Mutating a minibinder against a CsbD-like protein

The target was a CsbD-like domain-containing protein from Nitrosomonadales, possibly just one domain of it.

Target sequence: MNWDHIENNWDDFKGKIKQNWTEISDQQLEMVAGKRDRFARVIQRTYHIGPSEAELQLSDWQNSQINIDGHFYARSPLLHKHF

Starting binder: SPKISKEALEKRIEEFAEILRSYGYPEEDIERAKKALIIIYEEAGKGGYLLEPPMTKEEAEKAIKKAIEEGKKRGFMPIVSQLARIYSRFLEPQ

Co-folded model of the target and the binder:
Amino acid sequence: MNWDHIENNWDDFKGKIKQNWTEISDQQLEMVAGKRDRFARVIQRTYHIGPSEAELQLSDWQNSQINIDGHFYARSPLLHKHF
Amino acid sequence: SPKISKEALEKRIEEFAEILRSYGYPEEDIERAKKALIIIYEEAGKGGYLLEPPMTKEEAEKAIKKAIEEGKKRGFMPIVSQLARIYSRFLEPQ
């Protein structure tokens, strides 16, 4: 999913983000305000990890987000029941 | 910094990949997971060393399985690069 969609729907994604990054606070997510570079910095600082690892987590999460008819879903193995 | 042989790292990477396959992660996610594990070990070798606390192989595998099972109960699957962070805590020497 492209980041412009995530930024424009930030309130919908904040809840999903907290599922994956449980240590990030609501106040930090407000300060991020949908900006990808700010979110990457929050991940690095909160989890004490380097920029390359934080970027990989962020891109992995971004690539798992699916937009179907204006609804946002996390891609999961359960959605890939194809053989 | 922790020392791991290339052969031991490759073995751990493939063992981690098999765990993810058993839970149905697609191969594109598994490839990202492998890259994440390599980056974590490389950053640790450069003095980044945030692999604490260390775990046994059994503890790391159990932690991954617990994270996946908790996510499934809540209707989502954990992102594979975070599972790689957990698995990287397996530091037993070869």

All structures and changes in binding described here were computed, and none was measured.

1. The first candidate, p.Ser81Tyr in binder helix 4, was predicted to weaken binding. Serine had packed against target Leu56 and Gln57 and hydrogen-bonded to target Asp60 through both backbone and side chain. Tyrosine kept the packing but lost the backbone bond, and the binder shifted, giving up contacts with target Gln19, Arg75 and Ser76. The ring was probably too bulky, and the starting design stayed.

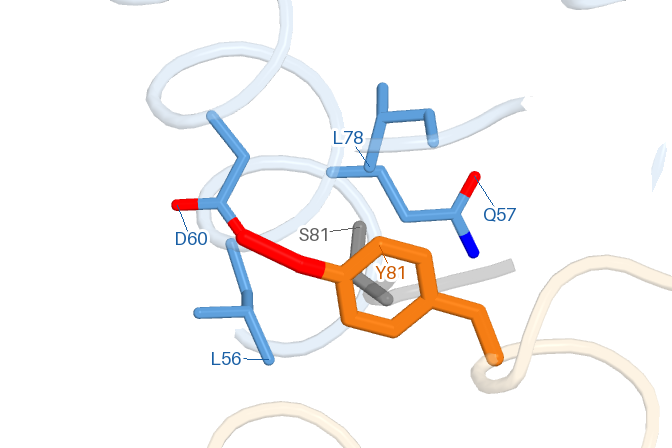
Binder p.Ser81Tyr near target Leu56, Gln57 and Asp60, with the old side chain gray, the new one orange and target residues blue. These views use one predicted model apiece and draw its polar contacts as dashes; the text counts only contacts that most of the models share.

2. With p.Glu28Tyr in helix 2, predicted binding was essentially unchanged. Neither side chain made steady contact with the target, which may explain the indifference. Elsewhere, binder Arg32 gained a salt bridge to target Asp60, while binder Ser81 lost its backbone bond to it. The mutation was not kept.

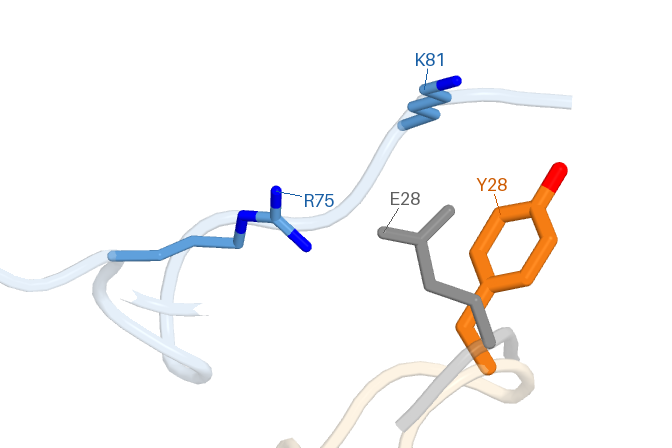
Binder p.Glu28Tyr with target Arg75 and Lys81.

3. The loop mutation p.Phe76Leu was predicted to weaken binding sharply. Phenylalanine had rested against target Gln19, and with leucine the binder could not be placed reliably. A flat ring may cover that side chain better, or help shape the binder's loop. Phe76 stayed.

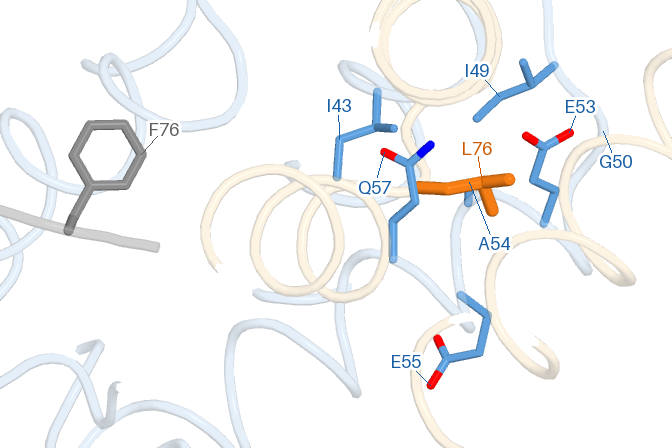
Binder p.Phe76Leu overlaid on the earlier design's pose, with target residues including Ile49, Glu53 and Gln57.

4. Together, p.Asp29Tyr + p.Ile79Leu were predicted to strengthen binding. In helix 2, position 29 traded a salt bridge with target Arg75 for packing against target Pro77, a natural partner for an aromatic ring. In the binder's loop, leucine touched the same target residues as isoleucine had: Trp21, Gln57, Asp60 and Trp61. Binder Tyr25 also reached target Leu78, and binder Arg32 paired with target Asp60. Better nonpolar packing may explain the gain, though neither mutation was tested alone. This became the best design so far.

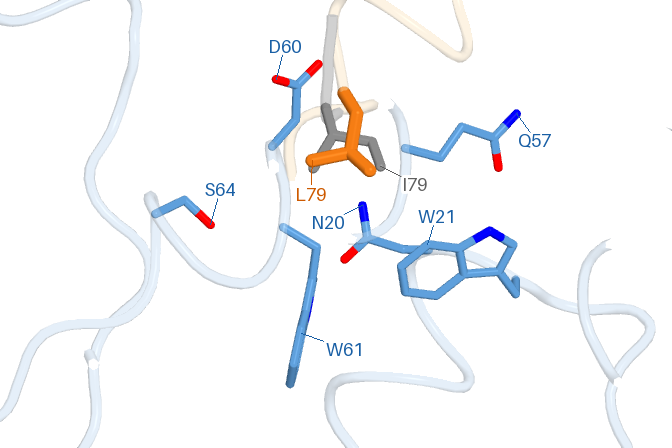
Binder p.Ile79Leu among target Trp21, Gln57, Asp60 and Trp61.

5. Next, p.Ile39Thr in helix 2 was predicted to strengthen binding further. Isoleucine had been lying against target Ser52 and Glu53, whereas threonine lay against Ser52 and Leu56. A smaller, partly polar side chain may suit this mixed surface, but no new hydrogen bond appeared and the contacts do not fully explain the gain. Thr39 joined the best design so far.

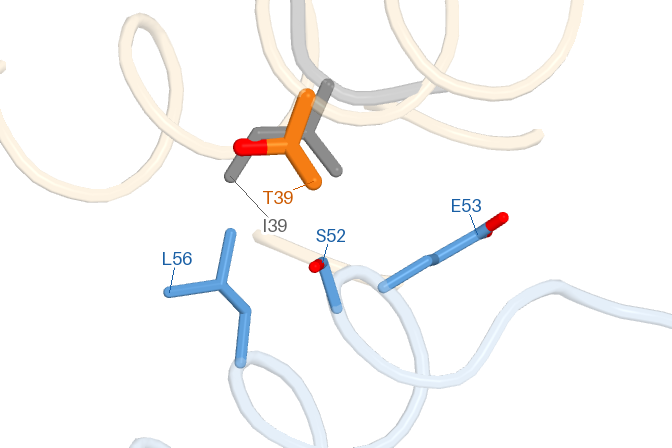
Binder p.Ile39Thr beside target Ser52, Glu53 and Leu56.

6. The loop pair p.Phe76Arg + p.Met77Phe was predicted to weaken binding. Binder Phe76 had covered target Gln19 and Asn20, and arginine retained only Gln19. Methionine at 77 had touched target Pro77; phenylalanine added the flanking Ser76 and Leu78, plus a backbone hydrogen bond to target Asn20. Binder Pro26, meanwhile, came away from target Pro77. Losing the ring at 76 may have outweighed the new contacts, and the pair was dropped.

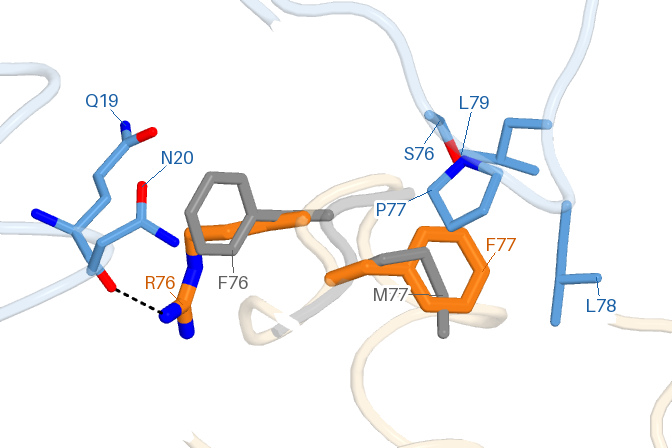
Binder p.Phe76Arg + p.Met77Phe with target Gln19, Asn20, Ser76, Pro77 and Leu78.

7. A large predicted weakening followed p.Ser81Asp in helix 4. Serine had been hydrogen-bonded to target Asp60 and packed against target Gln57, while the variant had no dependable binding arrangement. Aspartate would probably be repelled by Asp60, and it lacks serine's donor hydroxyl. Along with the tyrosine result, this suggested a site for something small and uncharged, and Ser81 stayed.

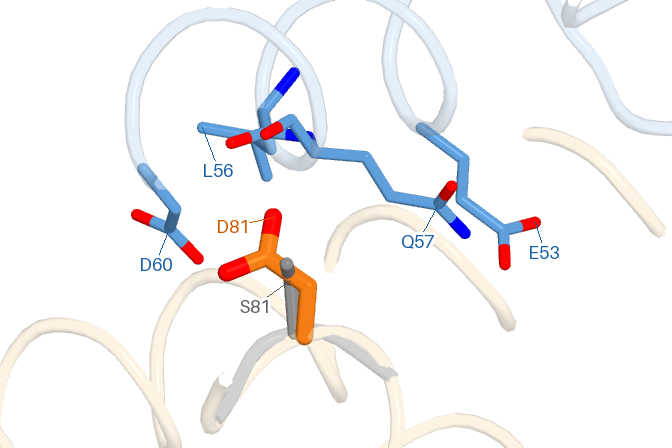
Binder p.Ser81Asp superimposed on the earlier design's pose, near target Leu56, Gln57 and Asp60.

8. The candidate p.Glu43Asn, in helix 2, was predicted to weaken binding greatly. Glutamate had packed against target Gly50 and Ser52 and hydrogen-bonded to the Ser52 side chain and the backbone of Ser52 and Glu53. Those residues lie at the start of a target helix, where exposed backbone NH groups welcome a carboxylate, apparently even with the acidic Glu53 close by. Asparagine, shorter and neutral, only grazed Ser52. Added contacts elsewhere with target Asp60 and Leu78 did not compensate, so Glu43 was retained.

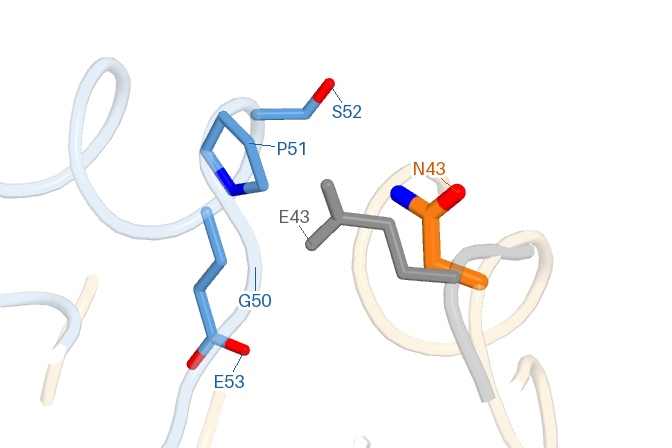
Binder p.Glu43Asn beside target Gly50, Pro51, Ser52 and Glu53.

9. At the same position, p.Glu43Leu was predicted to weaken binding severely too, and it was discarded. No reliable complex emerged to compare with glutamate's hold on target Ser52 and Glu53. A leucine side chain cannot accept hydrogen bonds, so both substitutions were consistent with glutamate capping the target helix.

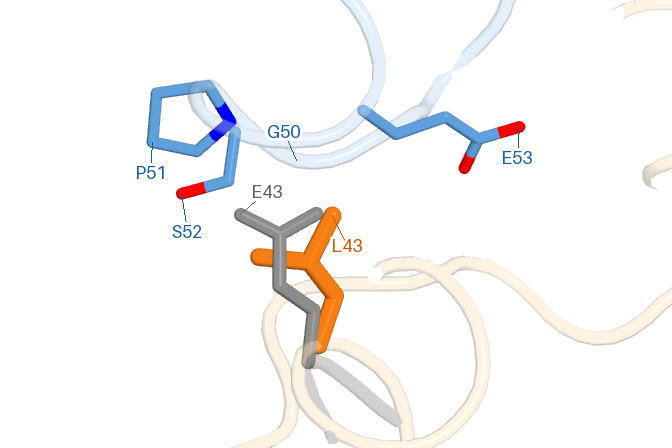
Binder p.Glu43Leu modelled on the earlier design's pose, with target Gly50, Pro51, Ser52 and Glu53.

10. For p.Leu50Ala + p.Arg85Gln, the prediction was much weaker binding. The binder's loop residue Leu50 had made no lasting target contact, while Arg85 in helix 4 had formed a salt bridge with target Glu53. The variant's placement was uncertain. Removing the positive charge was the more obvious suspect, but Leu50 might have supported the binder's own fold. Neither mutation was carried forward.

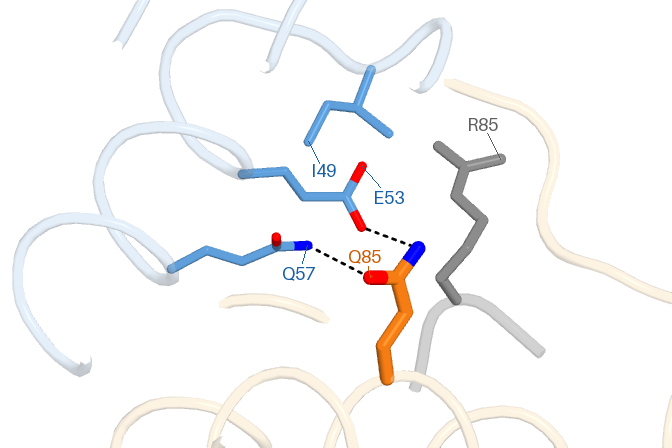
Binder p.Arg85Gln near target Ile49, Glu53 and Gln57.

11. Combining p.Arg32His + p.Leu79Thr was predicted to weaken binding substantially. In helix 2, histidine reduced the salt bridge with target Asp60 to a hydrogen bond. Binder Leu79 had nestled among target Asn20, Trp21, Gln57, Asp60 and Trp61, but threonine touched only Asp60, probably being too short and polar for the tryptophans. Binder Tyr25 and Tyr29 also left target Pro77. Either mutation could have contributed, and both were set aside.

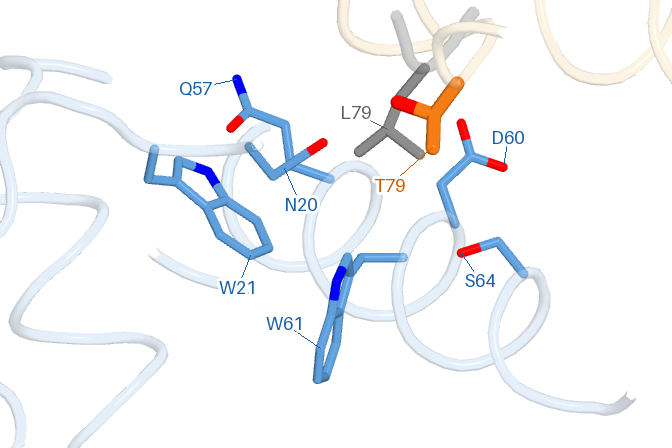
Binder p.Leu79Thr with target Asn20, Trp21, Gln57, Asp60 and Trp61.

12. The loop mutations p.Gly75Tyr + p.Leu79Tyr were predicted to weaken binding drastically. Binder Gly75 had only brushed target Leu79 and Phe83, while binder Leu79 had occupied the site by target Trp21 and Trp61. The variant gave no trustworthy complex to inspect. Tyrosine could have overfilled that site, or replacing glycine could have strained the loop. The best design so far was unchanged.

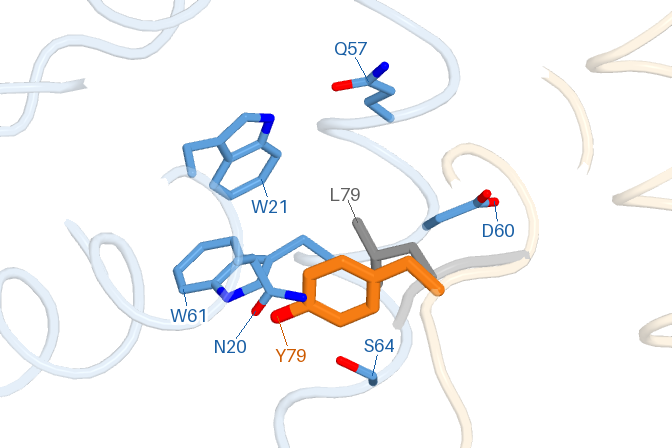
Binder p.Leu79Tyr placed on the earlier design's pose, among target Trp21, Gln57, Asp60 and Trp61.

13. Predicted binding weakened steeply with p.Ile40Leu + p.Ser81Tyr. Ile40 in helix 2 had packed against target Glu53, and Ser81 had bonded to target Asp60; the new contacts could not be established with confidence. Tyrosine at 81 had already been unfavorable alone, though in the starting design, so the share due to Leu40 remained unclear. The pair was not adopted.

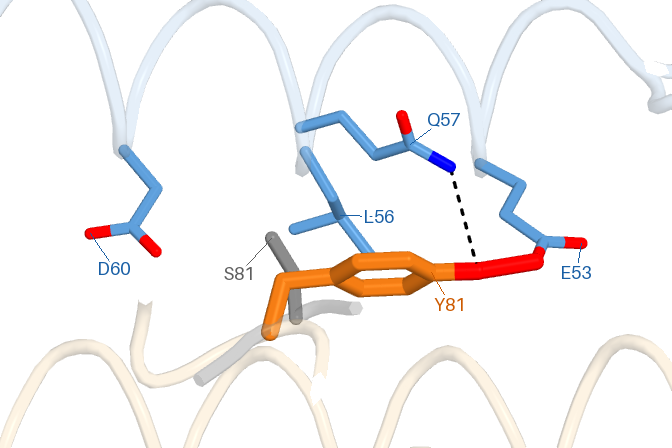
Binder p.Ser81Tyr alongside target Glu53, Leu56, Gln57 and Asp60.

14. The candidate p.Tyr29Asp + p.Leu79Met was predicted to weaken binding by a wide margin. Restoring aspartate at 29 recovered the salt bridge to target Arg75, but sacrificed packing on target Pro77 and put a negative charge near target Asp60. Methionine kept leucine's contacts except with target Gln57. The binder's Arg32 salt bridge and Tyr25 contact with target Leu78, both gained with candidate 4, disappeared. This supported keeping Tyr29 and Leu79, without separating their contributions.

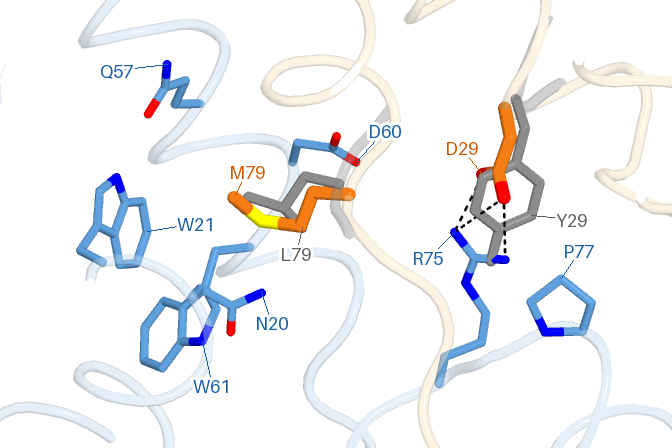
Binder p.Tyr29Asp + p.Leu79Met with target residues including Trp21, Gln57, Asp60, Trp61, Arg75 and Pro77.

15. The neighboring loop mutations p.Gly48Leu + p.Tyr49Thr were predicted to strengthen binding. Glycine had made no steady contact, and leucine only skimmed target Ile49, Gly50 and Pro51, which binder Tyr49 had previously covered. Threonine kept the packing on target Ile49 and added a hydrogen bond to the backbone of target His48. Farther off, binder Lys72 met target Leu78, and binder Pro26 left target Pro77. The new bond may have anchored the loop, although the credit belonged to the pair. This became the best design so far.

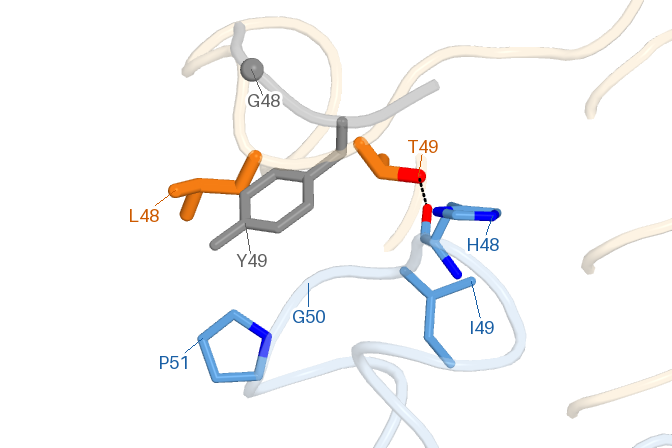
Binder p.Gly48Leu + p.Tyr49Thr beside target His48, Ile49, Gly50 and Pro51.

16. With p.Phe76Arg + p.Gln82Ser, binding was predicted to weaken markedly. Arginine replaced the ring's packing on target Gln19 and Asn20 with a hydrogen bond to Gln19. In helix 4, serine appeared too short to keep glutamine's bond to the backbone of target Asn20. Binder Leu79 also lost contact with target Trp21 and Gln57, suggesting that the whole region had loosened. Both mutations were dropped.

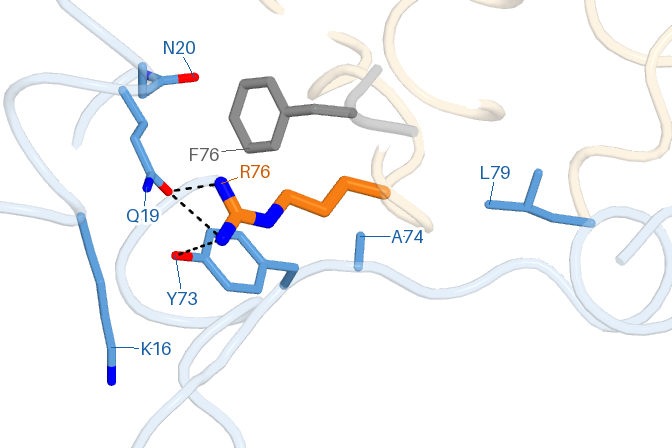
Binder p.Phe76Arg near target Lys16, Gln19 and Asn20.

The best design overall was candidate 15, carrying p.Asp29Tyr + p.Ile39Thr + p.Gly48Leu + p.Tyr49Thr + p.Ile79Leu. It was predicted to bind far more strongly than the starting design, with a confidently modelled interface.

Final binder: SPKISKEALEKRIEEFAEILRSYGYPEEYIERAKKALITIYEEAGKGLTLLEPPMTKEEAEKAIKKAIEEGKKRGFMPLVSQLARIYSRFLEPQ

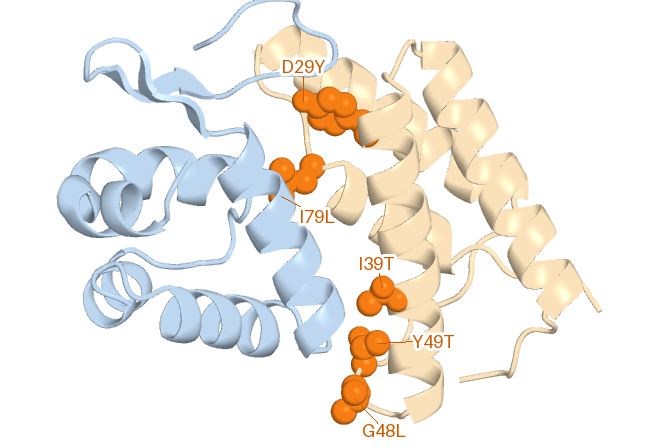
The whole final complex, with the target pale blue, the binder pale orange and side chains that differ from the start as orange spheres.

For this target, the predictions favored binder Glu43 capping the helix at target Ser52 and Glu53, a small hydroxyl side chain at 81 facing target Asp60, and phenylalanine at 76 over target Gln19 and Asn20. Threonine was preferred to isoleucine at 39, beside target Ser52 and Leu56.

On the less direct evidence of paired mutations, they also favored leucine at 79 against target Trp21 and Trp61, tyrosine at 29 on target Pro77, and Leu48 with Thr49 by the loop at target His48. Binder Gln82 reaching the backbone of target Asn20 and binder Arg85 pairing with target Glu53 looked worth preserving. The changes to avoid, by these predictions, were bulk or negative charge at 81, a shorter neutral or nonpolar residue at 43, loss of the ring at 76, and probably a small polar or bulky aromatic residue at 79.